A site made of long helices poses an awkward chemical problem: its exposed leucines, isoleucines and valines lie among lysines and glutamates, so a binder has to cover nonpolar surface while accommodating the charges beside it. The target here was Mediator of RNA polymerase II transcription subunit 28 from Actiniaria, and the binder was a 78-residue minibinder with two helices. All structures and binding effects below were computed, and none was measured.

Target sequence: MADDVASSLEYSLQACISLLGVDVLDKGKGQQCIDNKLGVEAAITSFLESAKLVEEDFIRKQAYVRVHHPQETLKQEISHLKTEIKQKEDILSKLSEKVDYWTKILDELQRKQKAEIEAMLTTGAMGKGSFTFKLSYKVGVMLSRTKSADALLSIHS

Starting binder: GDDEDEIEDLKKKIEKLNKMEEEYEYILSLFEQLMELIEAAKDGGDDSDEFWEKAMDILDKIDEAYDDLIEIMEEEDD

In silico complex, binder last:
């Protein structure tokens, strides 16, 4: 029964494709043009009817499984949720890499400016008016409190 | 039963991952704002107190967002 429905759908689709290959726009005489148009319409109607039967068969089988095998439905939901979790973990891994990239840029800036600040302190000059010095000093203070989220993310895997 | 309990646990984990994703995206948006601010200041030679206040505000928000992210990661699934 299920094989008969699937075979009917496949046959009707092949019939539609074959009729389109013959050329629906043929400029033959009116009788042949009418016959081709009616053939295409009949093939499309048959395909749509077969597709509806496949859809109805699928719906009936899905309803049967839900009524007679409720544990199968719960296991299917578990499988979907586990897939969603894996996809989210992949997304989080990529986001963590981007955050790590920016954090490393700020760390490198901090180290570079710390050496400049130490040089200025040795000479007795504080470069408080310099844009680069002010930004690097404040970034350095902020980075000293920043924790790496990447290490904590691995605990959840 | 056991399957229904597992479904609830998995949904709780998804909710936690969604919160983490939001914090990561917020942190990335703050980095983008900081870089835009720096680029604009560099082009205009801006060294004003207003620029420093904006830059420090963004950095403070980044630090706070890291703390919030860590708290989410450390949440117990009770």
């Amino acid at each position: 029964m299920a094989d008969d429905v699937a075979s009917s759908l496949e046959y009707s689709l092949q019939a539609c494709i074959s009729l389109l290959g013959v050329d629906v726009l043929d400029k033959g005489k009116g009788q042949q043009c009418i016959d081709n148009k009616l053939g295409v319409e009949a093939a499309i109607t048959s395909f749509l009817e077969s597709a509806k039967l496949v859809e109805e068969d699928f719906i009936r089988k899905q309803a049967y499984v839900r009524v007679h095998h409720p544990q199968e439905t719960l296991k299917q939901e578990i499988s979907h949720l586990k897939t969603e979790i894996k996809q989210k973990e992949d997304i989080l891994s990529k986001l963590s890499e981007k955050v790590d990239y920016w954090t490393k840029i700020l760390d490198e800036l901090q180290r570079k400016q710390k050496a400049e600040i130490e040089a200025m302190l040795t000479t007795g000059a504080m470069g408080k008016g310099s844009f680069t010095f002010k930004l690097s000093y404040k970034v350095g203070v902020m980075l000293s409190r920043t924790k790496s989220a990447d290490a904590l993310l691995s605990i959840h895997s | 039963g056991d399957d229904e309990d597992e479904i609830e646990d998995l949904k709780k984990k998804i909710e936690k991952l969604n919160k983490m994703e939001e914090e990561y995206e917020y942190i990335l948006s703050l980095f983008e704002q900081l870089m835009e601010l720096i680029e604009a200041a560099k082009d205009g030679g801006d060294d004003s107190d207003e620029f420093w206040e904006k830059a420090m505000d963004i950095l403070d928000k980044i630090d706070e967002a890291y703390d919030d992210l860590i708290e989410i990661m450390e949440e117990e699934d009770d």

The first candidate was L10M, in binder helix 1, where leucine lay against target I78, L81, K82 and I85. Predicted binding was unchanged. Methionine reached the same residues, suggesting that either nonpolar chain suited this patch, and the starting design was kept.

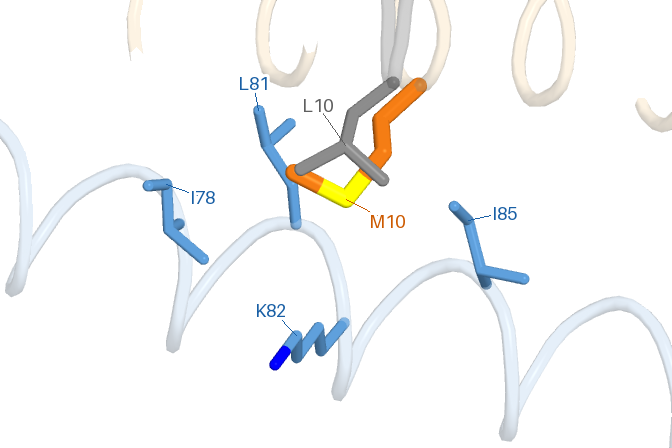
L10M beside target I78, L81, K82 and I85, with the old side chain gray, the new one orange and target residues blue. Only one of the repeated predictions is pictured each time, with dashes for its possible hydrogen bonds; the text goes by what most predictions agree on, which may be fewer bonds.

Next door, K11M replaced a lysine that paired with target E77 and rested on L81. Predicted affinity stayed about level. Methionine retained only L81, so the salt bridge may have been worth little, as is common for pairs exposed to water.

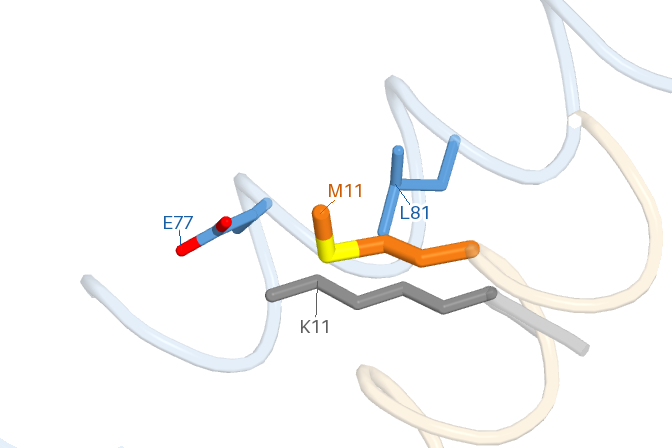
K11M with target E77 and L81.

In helix 2, L59F enlarged a leucine that touched target V139. This was not expected to alter affinity. The ring also reached L135, K138 and M142, but the broader contact brought no evident benefit.

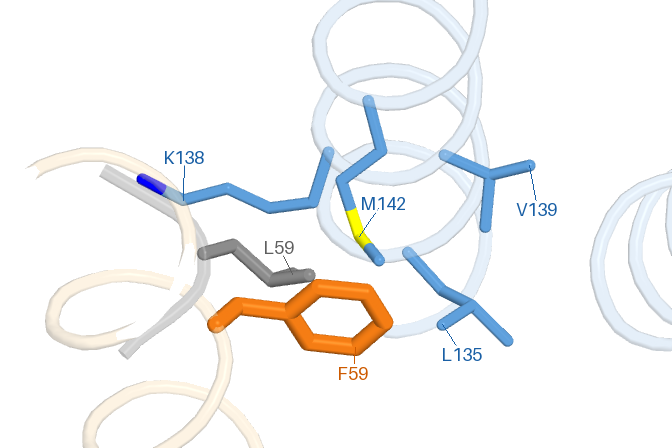
L59F with target L135, K138, V139 and M142.

M73I changed a methionine that met target A149 and L152 and had a backbone hydrogen bond to H156. Predicted binding held steady. Isoleucine settled against L152 and L153 without that bond, perhaps trading one modest set of contacts for another.

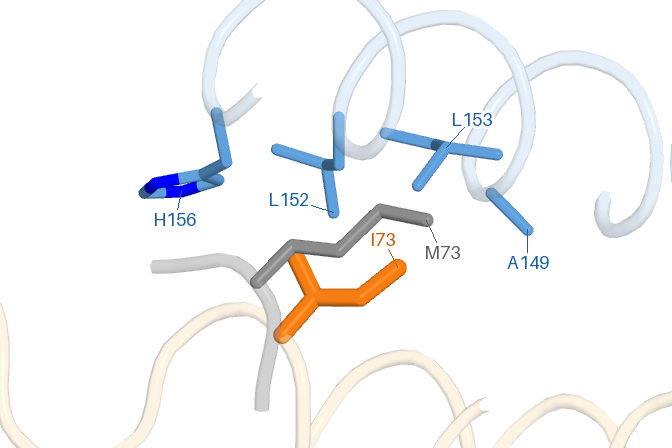
M73I with target A149, L152, L153 and H156.

The next candidate combined E6I, K11V and D47N. Binder E6 lay on target I78 and paired with K82, K11 met E77 and L81, and D47, in the loop, had no lasting partner. Predicted affinity was essentially the same. Both salt bridges disappeared, while I6 and V11 stayed on I78 and L81 and N47 grazed K128. Preserving the nonpolar contacts was apparently enough.

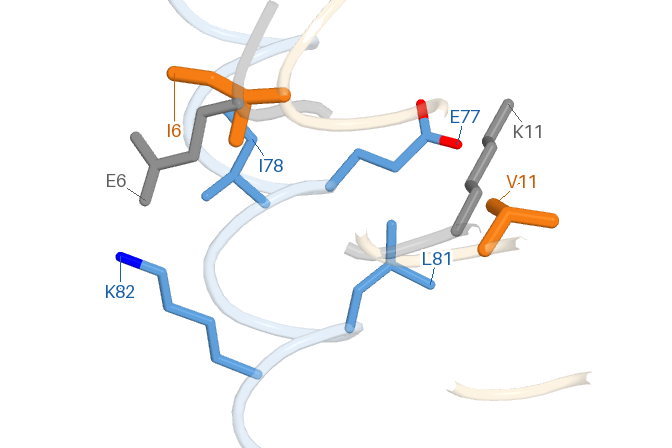
E6I and K11V with target E77, I78, L81 and K82.

W52Q replaced a helix 2 tryptophan resting on target F131 and L135. Predicted binding barely moved. Glutamine kept only F131, which suggested that the large ring was dispensable in the starting design.

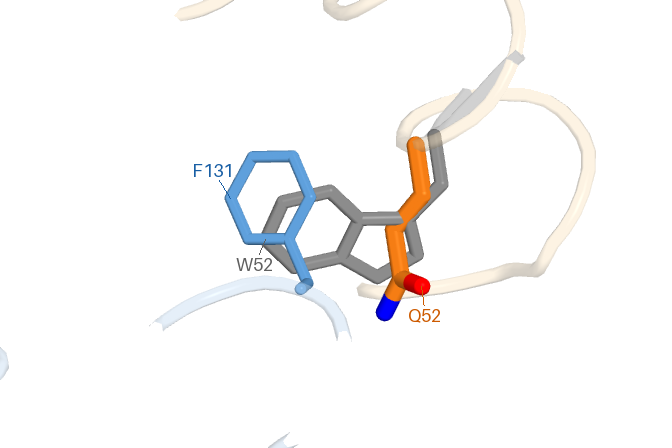
W52Q with target F131, the old binder overlaid on the new pose.

With L17M, the helix 1 leucine facing target I85, K88, E89 and L92 became methionine. No change in affinity was predicted. The same neighbors stayed in contact, although binder K13 lost its salt bridge to target E89. As at position 10, methionine seemed an adequate stand-in, and the starting sequence remained the best design so far.

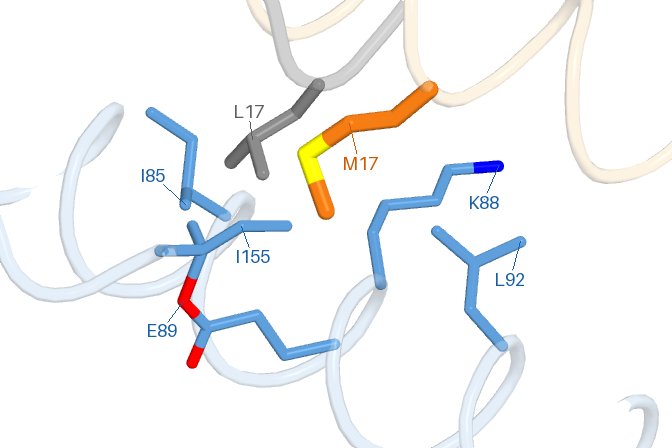
L17M with target I85, K88, E89, L92 and I155.

K42Q, M56L and D63N came together. Binder K42 had no stable target contact, while in helix 2 M56 leaned on target K138 and D63 only brushed R145. This combination was expected to enhance affinity, and it became the best design so far. L56 nestled among target F131, K134, L135 and K138. N63 hydrogen-bonded to the backbone of K138 and lay against V141 and M142, while Q42 remained unengaged. Binder D49 and E53 also reached target F131, and D49 paired with K128.

Unlike aspartate, asparagine can donate a hydrogen bond to a backbone carbonyl, and it is easier to bury. That and the leucine's fit plausibly seated helix 2 better, but no replacement was tested alone.

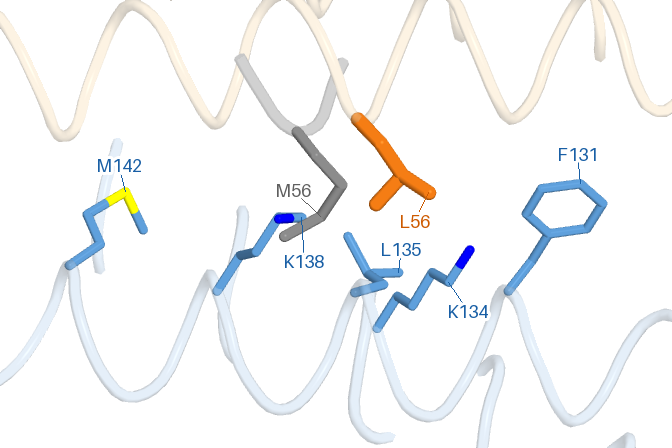
M56L with target F131, K134, L135, K138 and M142.

On that background came L10I, K11R and L69V. Binder L10 covered target I78, L81, K82 and I85, K11 met E77 and L81, and L69 skimmed A149. Predicted affinity was lower, and the set was dropped. Arginine preserved the lysine's contacts, but I10 lost I78 and V69 had no steady partner. Branching close to the backbone may have cost reach or helix stability, though the blame could not be assigned.

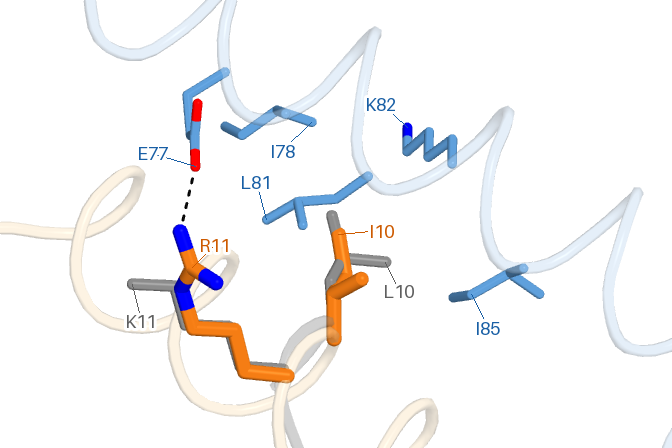
L10I and K11R with target E77, I78, L81, K82 and I85.

E21L replaced a helix 1 glutamate that paired with target K88 and touched I91. Predicted binding was unchanged. Leucine lay against K88, I91 and L92, so added nonpolar contact may have offset the missing charge pair.

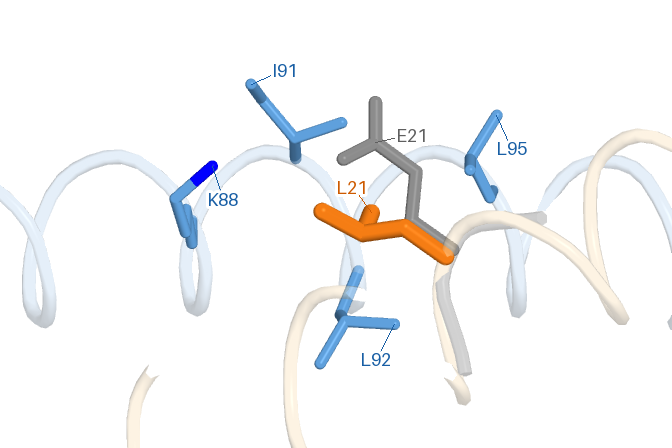
E21L with target K88, I91, L92 and L95.

Y66L changed a helix 2 tyrosine that contacted target V99, M142, R145 and T146 and hydrogen-bonded to T146. Predicted binding was improved, making this the best design so far, with the three earlier replacements retained. Leucine kept just M142 and R145. Elsewhere, binder F31 gained target L106, while binder D67 lost its salt bridge to R145. A smaller side chain might have let the helices settle more comfortably, but the contacts alone did not explain the gain.

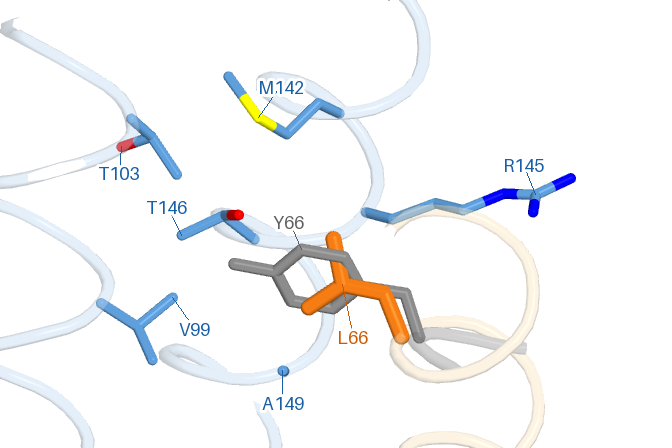
Y66L with target V99, T103, M142, R145, T146 and A149.

Helix 1 then received D3L, I14V and F31Q. Binder D3 touched target L74 and I78 and paired with K75, I14 met L81, E84 and I85, and F31 met W102, L106 and M142. Predicted affinity was comparable. L3 gave up the salt bridge and added Q71, and V14 lost L81. Q31 lay on V99 and W102, hydrogen-bonding to T103 and the V99 backbone. Those bonds may have compensated for the missing ring.

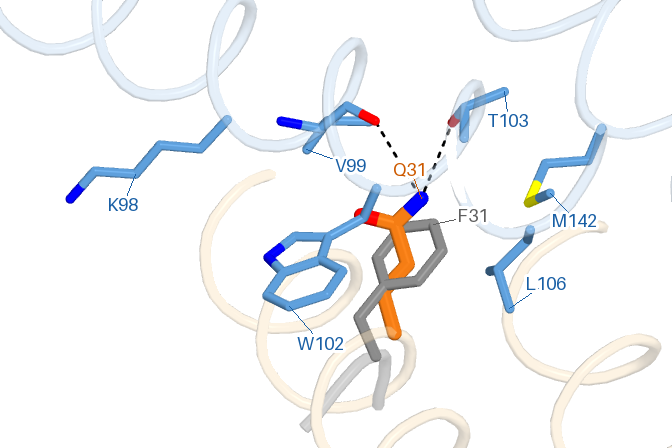
F31Q with target K98, V99, W102, T103, L106 and M142.

D3Q alone neutralized the same aspartate, beside target L74, K75 and I78. Predicted binding was unaffected. Glutamine kept L74 and I78, again suggesting that the pairing with K75 was optional.

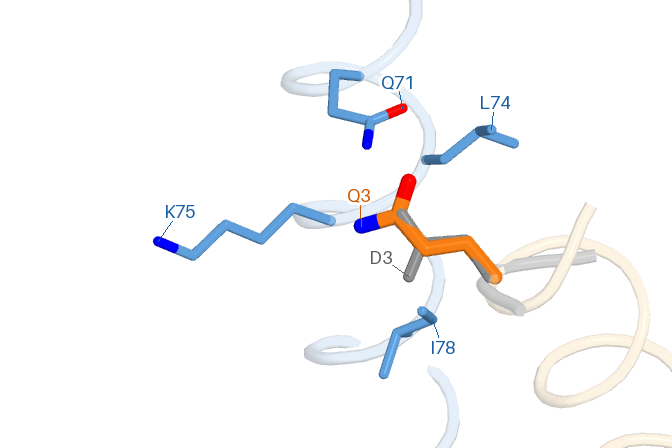
D3Q with target Q71, L74, K75 and I78.

D47E lengthened the loop residue that by then had a backbone hydrogen bond to target K128. Affinity was expected to stay much the same. Glutamate made no lasting contact, so that bond probably contributed little.

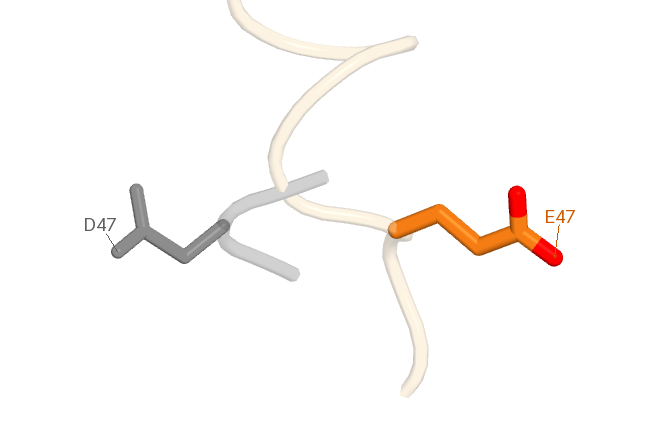
D47E, with the old binder overlaid on the new pose and no target residue close enough to draw.

Another candidate joined Y24I, L28Y and D60F. In helix 1, Y24 spanned target L92, L95, S96 and V99, and L28 met K98 and V99. In helix 2, D60 paired with target K138. Predicted affinity was far lower. I24 touched only L95 and L153, Y28 lay on K98 and W102, and F60 found no steady partner. Binder positions 24, 27 and 28 all lost target V99. Uncovering that patch and removing the salt bridge were both plausible causes.

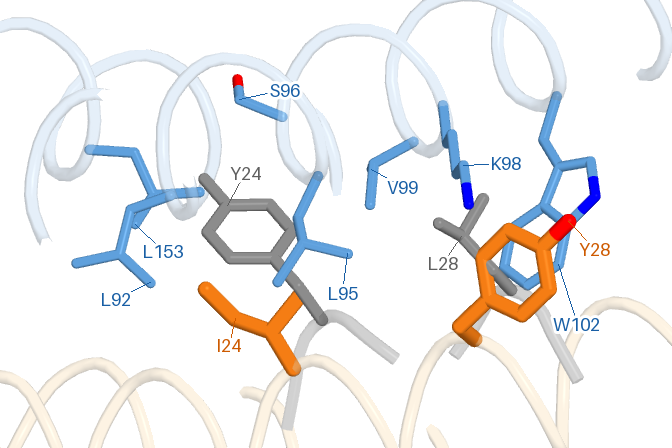
Y24I and L28Y with target L92, L95, S96, K98, V99, W102 and L153.

L28I by itself reshaped the leucine on target K98 and V99. Predicted binding was unchanged. Isoleucine kept both and added L95, consistent with room here for either aliphatic side chain of this size.

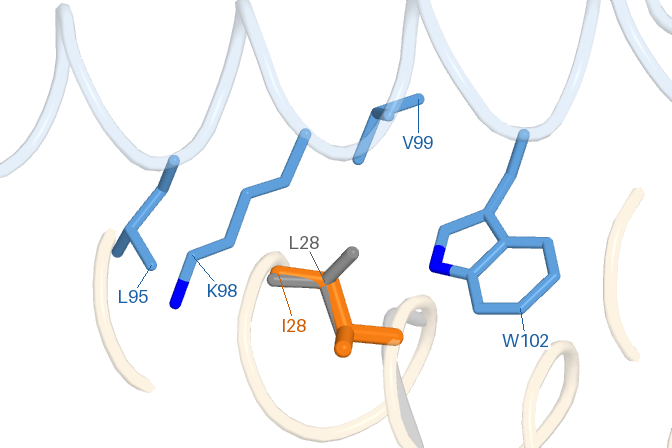
L28I with target L95, K98, V99 and W102.

F31M replaced the ring lying against target W102, L106 and M142. The predicted affinity was similar. Methionine touched V99 and W102, and binder M35 gained target I105 and L109, so an aromatic residue did not appear essential.

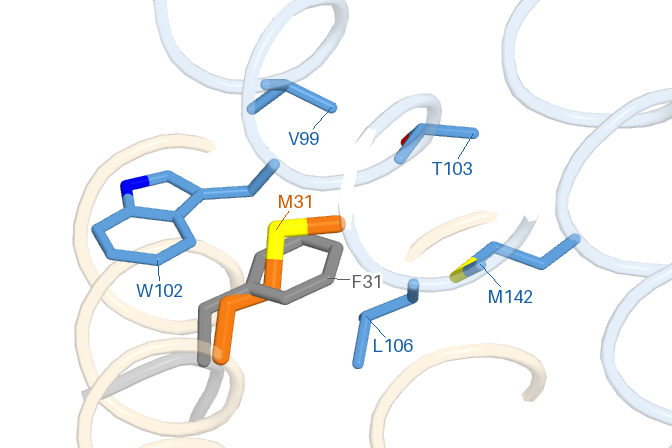
F31M with target V99, W102, T103, L106 and M142.

L28V, F31K and L59R were tried together. Binder L28 touched target K98 and V99, F31 touched W102, L106 and M142, and L59 touched K138. The set was expected to reduce affinity sharply. The binder shifted, leaving V28 just brushing L95, K31 on W102 alone and R59 without a steady partner. Binder D49, W52 and E53 all lost target F131. Placing positive charges near nonpolar surface and target K138 may have been costly, though the shorter valine could also have contributed.

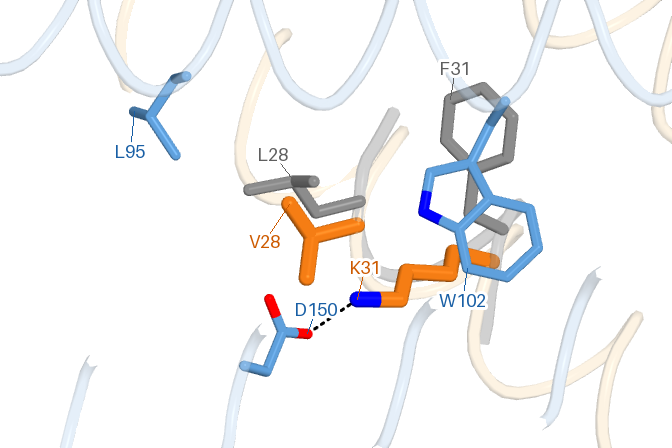
F31K and L28V with target L95, W102 and D150, the old binder overlaid on the new pose.

E6R, E25R and D60Q removed three binder acids. E6 lay on target I78 and paired with K82, E25 grazed L95, and D60 paired with K138. Predicted binding was reduced, and the binder moved. R6 kept I78 but sat near the like charge of K82, R25 lay on L95, and Q60 barely reached M142. Since a candidate containing E6I had tolerated losing the K82 pair, repulsion or the lost K138 pair seemed likelier explanations, though neither was isolated.

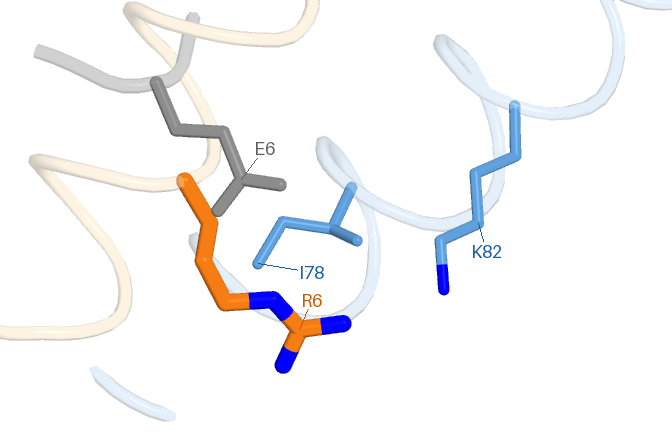
E6R with target I78 and K82.

The best design overall carried K42Q, M56L, D63N and Y66L. Its predicted affinity was higher than that of the start, and its interface was modelled with confidence.

Final binder: GDDEDEIEDLKKKIEKLNKMEEEYEYILSLFEQLMELIEAAQDGGDDSDEFWEKALDILDKINEALDDLIEIMEEEDD

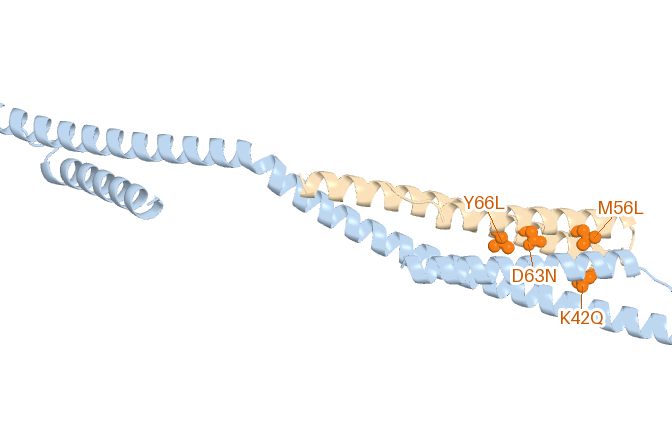
The final complex, with the target pale blue, the binder pale orange and side chains differing from the start as orange spheres.

For this target, the predictions favored a continuous nonpolar stripe on binder helix 1, with I7, L10, I14, L17, Y24 and L28 covering the target from L74 to V99. Methionine served at 10 and 17, and isoleucine at 28. Position 31, against target W102, accepted phenylalanine, methionine or, alongside other replacements, glutamine. On helix 2, the predictions favored leucine at 66 against target M142 and R145, and a combination including leucine at 56 near target F131 and L135 and asparagine at 63 bonding to the target backbone.

Salt bridges from binder positions 3, 6, 11 and 21 looked replaceable. D60 seemed worth keeping opposite target K138, since both candidates lacking it had lower predicted affinity, although each carried other changes. With the same caveat, the predictions argued against uncovering target V99, combining isoleucine at 10 with valine at 69, and placing positive charge at binder positions 6, 31 or 59.